# Recognizing an arginine-rich face of a Streptomyces integrase

A surface crowded with arginines poses a problem of balance. Their charged tips attract carboxylates, but burying charge costs hydration, and neighboring nonpolar patches demand a close fit. This site on a Streptomyces integrase combined such arginines with small helical residues and a tryptophan-bearing loop.

The target sequence, possibly a single domain of the protein: MSPGERSERTRNGYAKDWAVWSAFCAETGLPLSAVTSSSLVRFVEWLWTQPGWTDGTRTAPSTIDRRLAGTVVTARTEHGVTVERNVARDARRRLRQLVEQMEDSAETRGRGPWPW

The starting design, a 94-residue helical minibinder: MSKKKLSKKQKEAYLEELFDSALDNLEEAIKESKDEKERKELKKHAKELRKAYEEAKKAGLDDKSSEIILEALADFAEGKKKPSKVIKKIEELI

Here is the predicted structure of the unmutated complex.
């Protein structure tokens, strides 16, 4: 059952996404229910600046995208928060802008983990 | 005991969010593309993805089909699967 087990483990990682959102809210003073377009943009920017590991590497863009999805879905389905559809659109745009800026810098090695 | 499985409500919510993510990423790539042929191909993929997903929803997704589509969309978000492969996977379930 490798594919099914991996899918279950991947989806269980969404609970970890909520924990990361909670840490962001604690640091910034936002209530956990403040899942809005502007707060998610701030969340992306906060995640972008977080050290991923001790050597200062950034959190991977695909991981940030997962954090956004996990936050929105968990808020809506587990905490009764009214979250508009497409609430994360501006945040995903911001993430893409950050990736593009990185690719234009001395650290440019391509478009990172984006599918194209 | 093992971890709890995603509820039907959670699966539907994740499907919708990952679908929205895939379309947002394609739309941004379209806006950024300087090659007309590339832009046209990306527009085609966005249209096909939207059509395939809407048709799958109309047909009614059982638990197994939902898991397959969810995994395909997750792979897309991680850069492990091209848009055409995601679209084909969804279309095969209809």
């Amino acid at each position: 059952m490798s594919p099914g087990e991996r899918s279950e483990r991947t989806r269980n990682g969404y609970a970890k996404d909520w924990a990361v959102w909670s840490a962001f809210c604690a640091e910034t003073g936002l209530p956990l229910s403040a899942v809005t377009s502007s707060s998610l943009v701030r969340f992306v920017e906060w995640l972008w600046t977080q050290p991923g590991w001790t050597d200062g590497t950034r959190t991977a863009p695909s991981t940030i995208d997962r954090r956004l999805a996990g936050t929105v879905v968990t808020a809506r389905t587990e905490h009764g928060v009214t979250v508009e559809r497409n609430v994360a659109r501006d945040a995903r745009r911001r993430l893409r802008q950050l990736v593009e800026q990185m690719e234009d810098s001395a650290e440019t090695r391509g478009r990172g983990p984006w599918p194209w | 005991m093992s971890k709890k499985k995603l509820s039907k409500k959670q699966k539907e919510a994740y499907l919708e969010e990952l679908f929205d993510s895939a379309l947002d990423n394609l739309e941004e790539a379209i806006k950024e593309s300087k090659d007309e042929k590339e832009r046209k191909e990306l527009k085609k993929h966005a249209k096909e993805l939207r059509k395939a997903y809407e048709e799958a929803k109309k047909a009614g997704l059982d638990d197994k089909s939902s898991e397959i589509i969810l995994e395909a969309l997750a792979d897309f978000a991680e850069g492990k699967k091209k848009p055409s492969k995601v679209i084909k996977k969804i279309e095969e379930l209809i």

Every structure and every effect on binding described here was computed, not measured. Each candidate was made from the best design so far, the incumbent, and compared with it. Residues belong to the binder unless marked as the target's.

## 1. A13I

A13, in the first helix, packed against target V73. Replacing it with isoleucine was predicted to be severely damaging, and no reliable bound arrangement emerged. The branched side chain probably needed more room than this close approach between helices allowed.

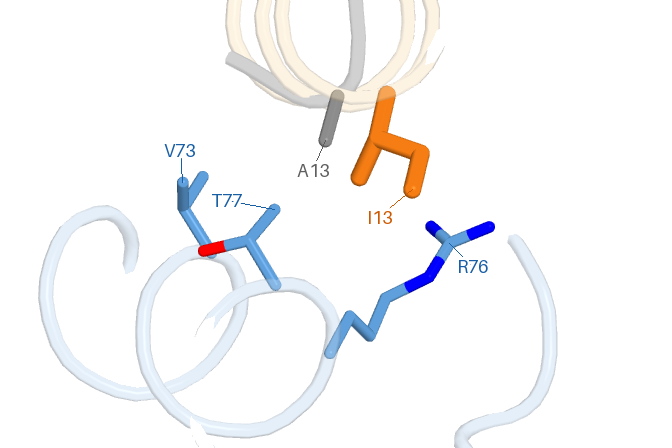
A13I beside target V73, R76 and T77, with the old side chain gray, the new one orange and target residues blue. Throughout, dashed lines are the polar contacts of just the one model drawn; the description keeps to bonds found in a majority of the models.

## 2. E78N

E78, in the third helix, only grazed target S62, R66 and P113. With asparagine there, computed binding fell steeply and the binder could not be placed with confidence. Such light contacts explained little, though losing a negative charge near an arginine-rich surface may have mattered.

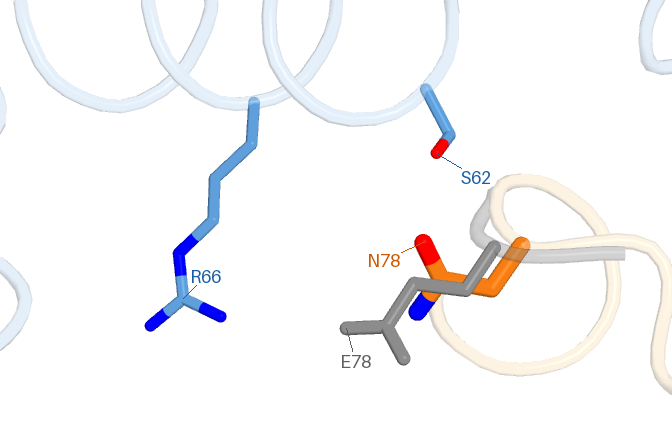
E78N with target S62 and R66.

## 3. L26I

L26, in the first helix, rested against target W116. Its isomer isoleucine made the modelled interaction weaker. I26 still met the tryptophan, so the contacts gave no explanation; branching nearer the backbone may have suited the helix less well.

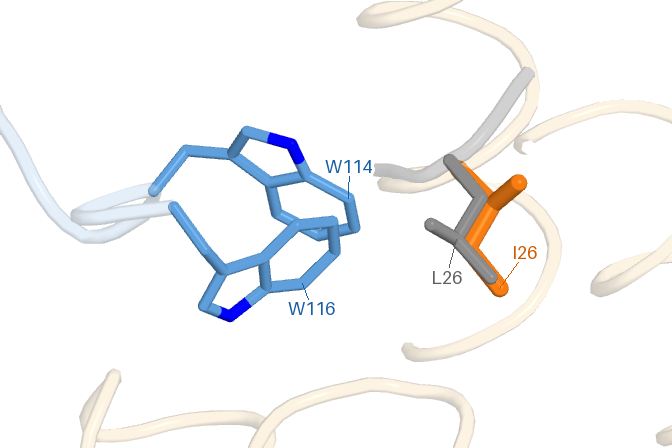
L26I with target W114 and W116.

## 4. L70Y

L70, in the third helix, had no lasting contact with the target. Tyrosine in its place was predicted to be highly deleterious, leaving no dependable model of the complex. The larger ring might have disturbed the binder's own packing or obstructed docking.

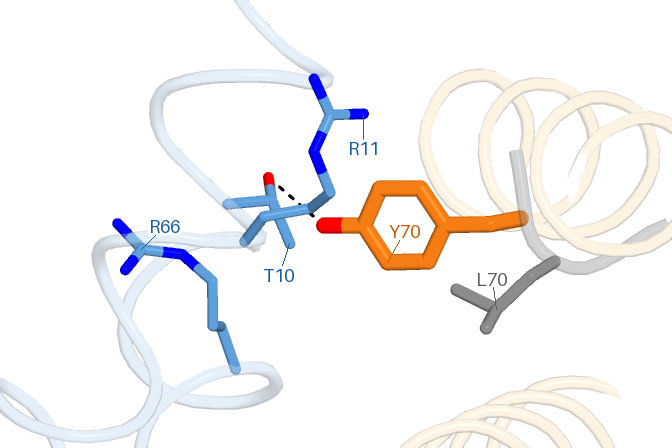
L70Y with target T10, R11 and R66.

## 5. F19R and L70Y

This candidate combined tyrosine at the noncontacting position 70 with arginine at F19, a first-helix residue that brushed target R85. Computed binding dropped sharply, again without a trustworthy pose. Because L70Y alone had done the same, the result showed only that F19R did not rescue it.

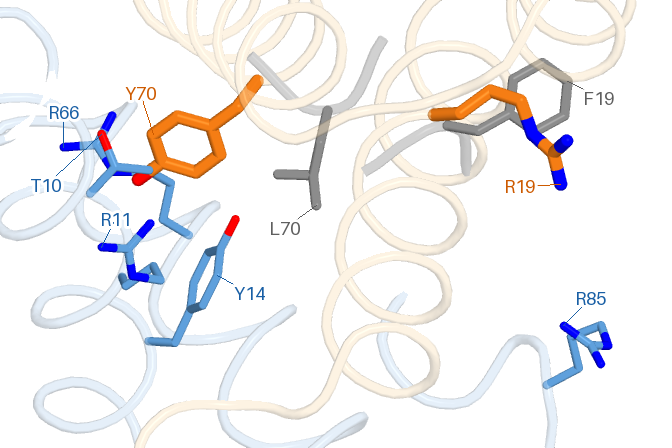
F19R and L70Y with target T10, R11, Y14, R66 and R85.

## 6. F19I and D20H

F19 lay at the fringe of target R85, while D20 formed a salt bridge with that arginine. Changing them to isoleucine and histidine was predicted to be damaging. I19 kept no steady contact, and H20 merely packed against target R85. The lost ion pair was a plausible cause, although the mutations were not separated.

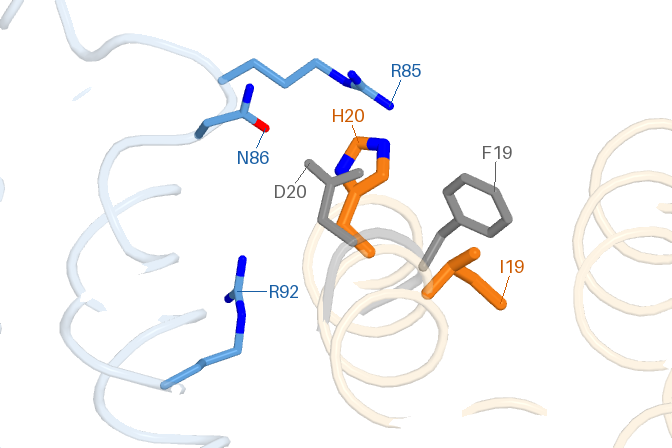
F19I and D20H with target R85, N86 and R92.

## 7. N25Q and K81M

N25, in the first helix, packed against target W114, whereas the loop residue K81 made no regular contact. With glutamine and methionine substituted, the modelled interaction became weaker. Q25 only skimmed target W114 and W116, M81 scarcely reached the latter, and E16 lost its salt bridge to target R85. The longer amide may have fitted the tryptophan loop poorly.

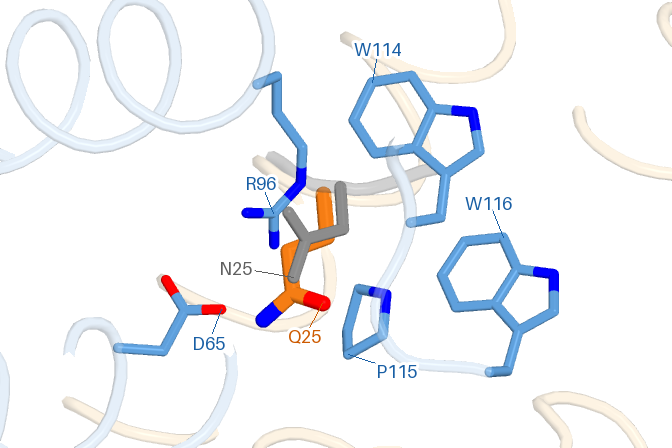
N25Q with target D65, R96, W114, P115 and W116.

## 8. E28D and E78R

E28, in the first helix, lay along target R93 and R96 and ion-paired with the former; E78 lightly touched target S62, R66 and P113. Shortening one to aspartate and reversing the other's charge with arginine was predicted to be severely deleterious. No credible pose remained. Repulsion from the target's arginines would fit the earlier E78N result, but E28D could also have contributed.

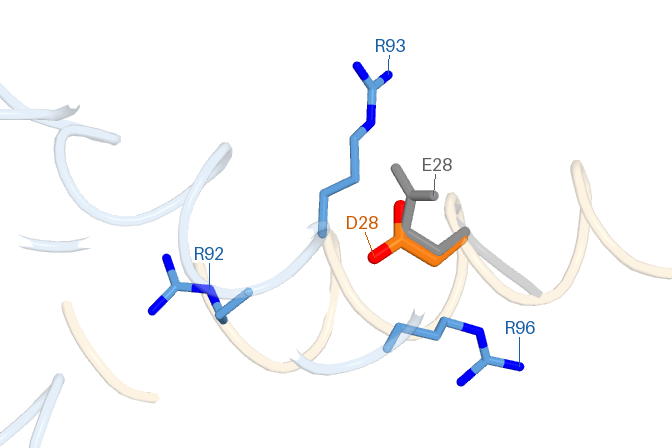
E28D, laid onto the incumbent's pose, with target R92, R93 and R96.

## 9. L6M and E17Q

L6, in the N-terminal loop, packed against target R11. E17, in the first helix, lay over target A69, V72 and V73 and formed a salt bridge with target R92. With methionine and glutamine in these places, the modelled interaction grew stronger, and the candidate became the incumbent.

M6 now met target Y14. Q17 stayed against target A69 and V72, hydrogen-bonded to the backbone of target R85, and engaged target R92 through both its side chain and its backbone. An amide can donate as well as accept hydrogen bonds and is cheaper to bury than a carboxylate, which may have suited this partly nonpolar spot. Neither mutation, however, was tested alone.

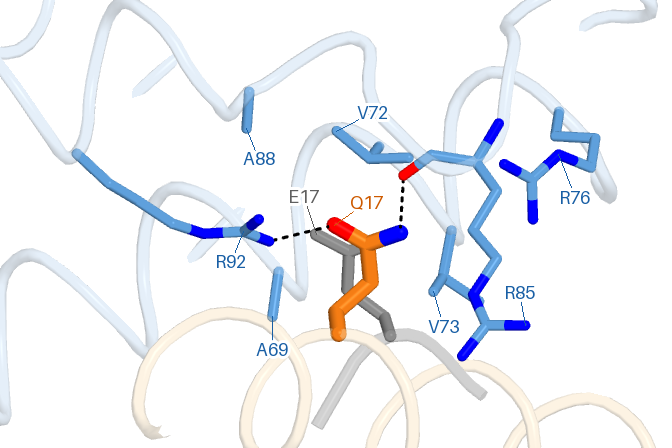
E17Q with target A69, V72, V73, R76, R85, A88 and R92.

## 10. E28D and A74M

E28 still bridged to target R93 and packed along target R96, while A74, in the third helix, just reached target S62. When they became aspartate and methionine, computed binding went down. M74 found target R9, T10 and R66, but D28, now against target R96 and W114, lost the bridge, and E32 lost its own to target R96. The added packing apparently did not repay the missing ion pairs.

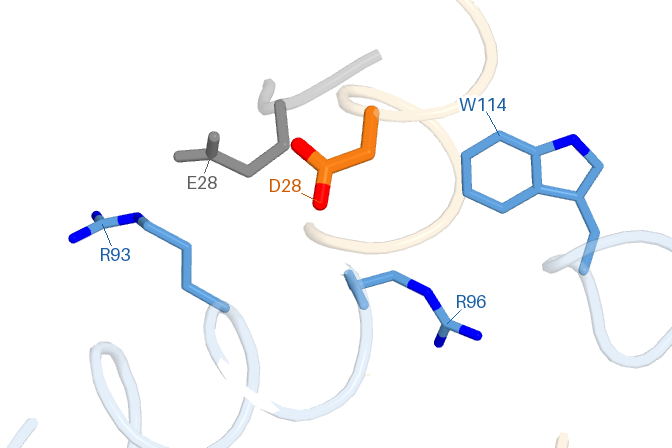
E28D with target R93, R96 and W114.

## 11. L18G and A74S

In the incumbent, L18 of the first helix covered target D65 and A69, and A74 was marginally in touch with target S62. Glycine and serine at these positions were predicted to be deleterious. Neither held a steady contact. Glycine both removes packing surface and loosens helices, making it the likelier cause, though an unproven one.

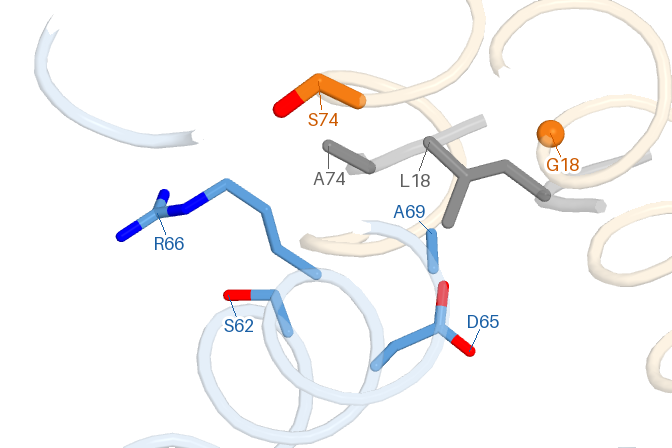
L18G and A74S with target S62, D65, R66 and A69.

## 12. A13E and Q17E

A13 sat against target V73, and Q17 packed on target A69 and V72 while hydrogen-bonding to target R85 and R92. Making both glutamate weakened the modelled interaction greatly. E13 and E17 formed salt bridges with target R76 and R92, respectively, yet Q17's hydrogen bonds were gone and L18 lost its packing. As with isoleucine, a larger residue at position 13 may have held the helices apart, and burying charge perhaps added to the cost.

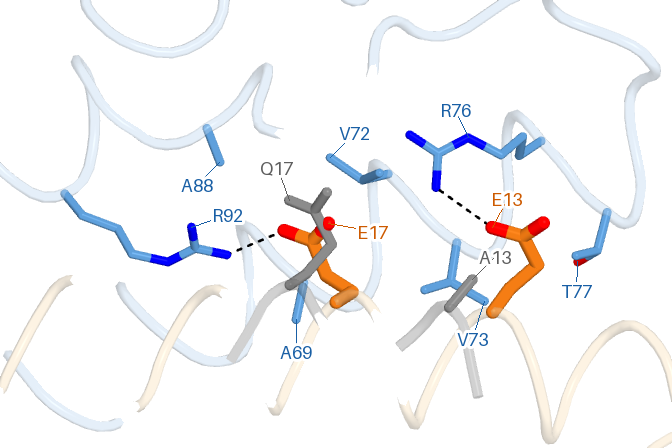
A13E and Q17E with target A69, V72, V73, R76, T77 and R92.

## 13. Q10E and A74M

Q10, in the first helix, packed against target V73 and T77 and hydrogen-bonded to the threonine; A74 grazed target S62. Glutamate and methionine together were predicted to be very damaging. E10 hydrogen-bonded to target Y14 but lay close to the like charge of target E78, while M74 touched target R9 and T10. Repulsion was a reasonable explanation, although A74M had now appeared in two unfavorable pairs.

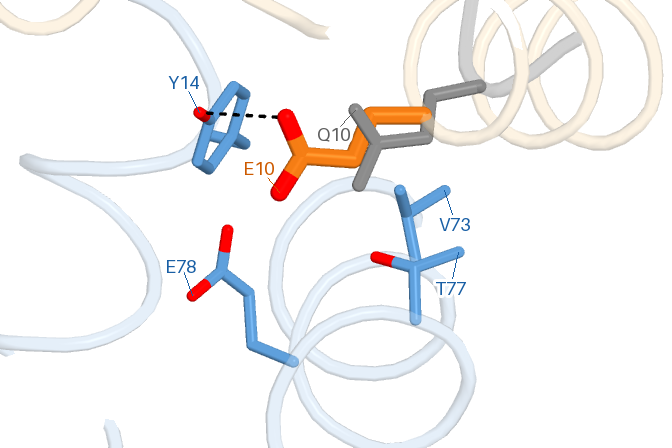
Q10E with target Y14, V73, T77 and E78.

## 14. E28N and A29L

E28 lay along target R93 and R96, ion-paired to the former, and neighboring A29 made slight contact with target R96. Substituting asparagine and leucine sent computed binding far down. L29 reached target W116, but N28 retained only the packing against target R96. Losing the bridge to target R93 probably hurt, and leucine's bulk may have done so too.

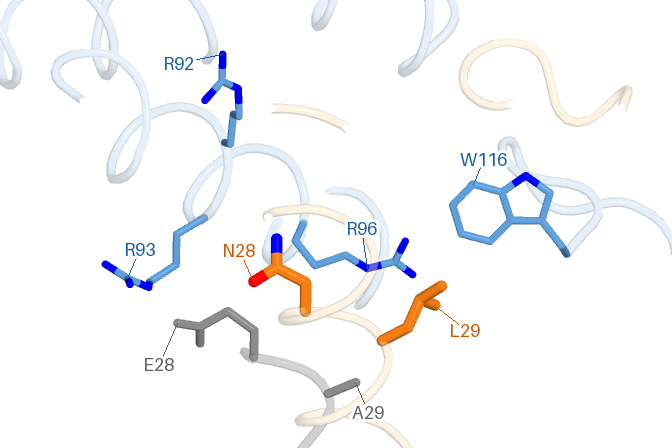
E28N and A29L with target R92, R93, R96 and W116.

## 15. F76Y

F76, in the third helix, packed against target W116. Adding a hydroxyl to make tyrosine was predicted to be deleterious. Y76 had no stable target contact, and N25 also parted from that tryptophan. The polar group may have been hard to accommodate, shifting the ring.

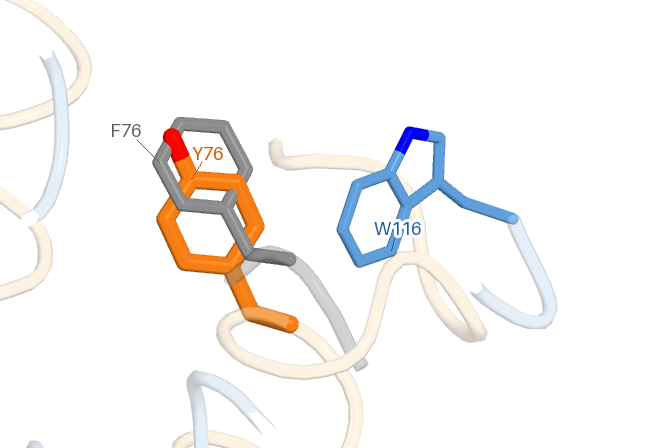
F76Y with target W116.

## 16. Y14T and D20H

The binder's Y14, in the first helix, spread over target R66, A69 and G70, and D20 paired with target R85. With threonine and histidine, the modelled interaction became much weaker, and no convincing complex formed. D20H had been part of a milder loss earlier, which suggested, without isolating the effect, that the ring mattered. Small target residues leave a shallow hollow that threonine would struggle to fill.

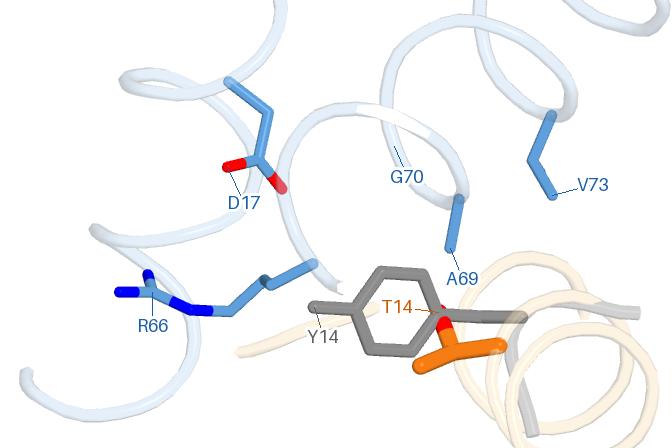
Y14T, laid onto the incumbent's pose, with target D17, R66, A69, G70 and V73.

## 17. E78D

In the incumbent, E78 packed against and hydrogen-bonded to target S62. Shortening it to aspartate was predicted to be advantageous, and the mutation was carried forward. D78 kept both interactions and added a hydrogen bond to the serine's backbone. Target S62 lies near the start of a helix, where exposed backbone NH groups suit a carboxylate, and the shorter arm probably positioned it better. The contrast with asparagine, similar in size, pointed to the importance of charge.

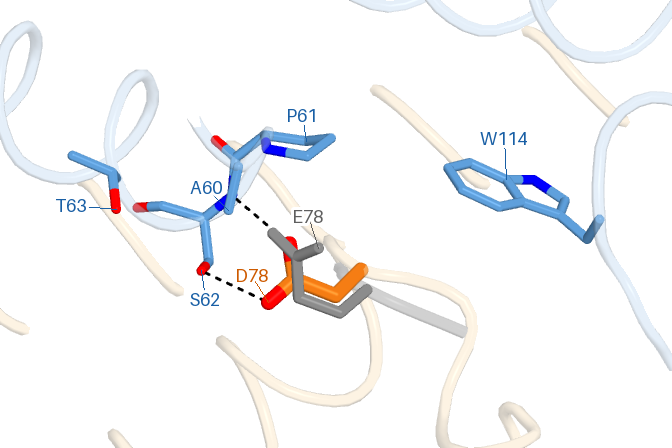
E78D with target A60, P61, S62, T63 and W114.

## 18. K82A

K82, in the loop before the fourth helix, leaned on target W116. Trimming it to alanine was predicted to be neutral, so the incumbent stayed. A82 still touched the tryptophan, suggesting that lysine's long arm and charge added little.

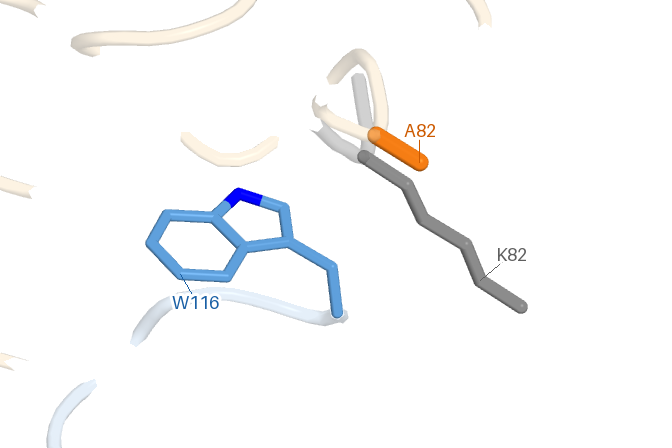
K82A with target W116.

## 19. Q10N

Q10 packed against target V73 and T77 and hydrogen-bonded to target T77 and E78. The shorter asparagine was predicted to be tolerated but offered no clear gain and was not retained. N10 preserved the packing and gave up those hydrogen bonds, instead meeting target Y14 and bonding to it through the binder's backbone. The exchange appeared roughly even.

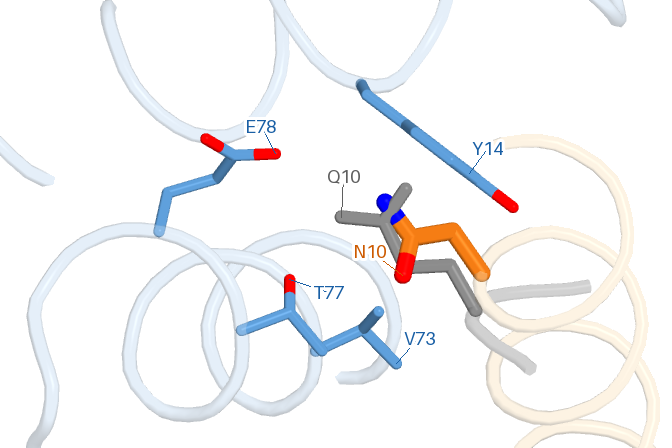
Q10N with target Y14, V73, T77 and E78.

## What the site favored

Candidate 17 was the best overall. It carried L6M, E17Q and E78D, and its predicted binding was far stronger than that of the starting design, with a confidently modelled interface.

The final sequence: MSKKKMSKKQKEAYLEQLFDSALDNLEEAIKESKDEKERKELKKHAKELRKAYEEAKKAGLDDKSSEIILEALADFADGKKKPSKVIKKIEELI

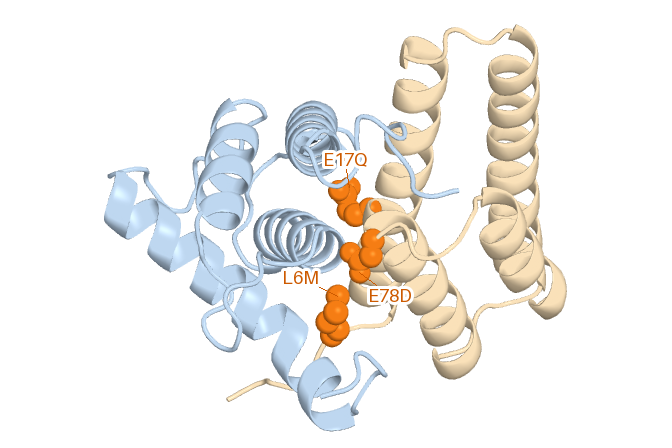
The final complex, with the target pale blue, the binder pale orange and side chains that differ from the start as orange spheres.

The predictions favored a first helix fitted closely to target A69, G70, V72 and V73, with a small residue at 13, an aromatic ring at 14 and leucine at 18. Neutral amides suited positions 10 and 17, the latter alongside M6. Acidic residues at 16, 20, 24, 28 and 32 met target R85, R89, R92, R93 and R96, with glutamate's reach apparently useful at 28. Much of this evidence came from paired mutations, and positions 16, 24 and 32 were never varied.

Single mutations gave firmer guidance: the models preferred a short carboxylate at 78 for target S62, and leucine at 26, leucine at 70 and phenylalanine at 76 over the alternatives tried. The target's tryptophan loop was met by N25, L42, K82 and P83, with alanine serving as well as lysine at 82. The predictions argued against bulk at 13, loss of the negative charge at 78 and, more tentatively, an acid at 10 facing target E78. Even on this arginine-rich surface, new salt bridges did not guarantee stronger computed binding.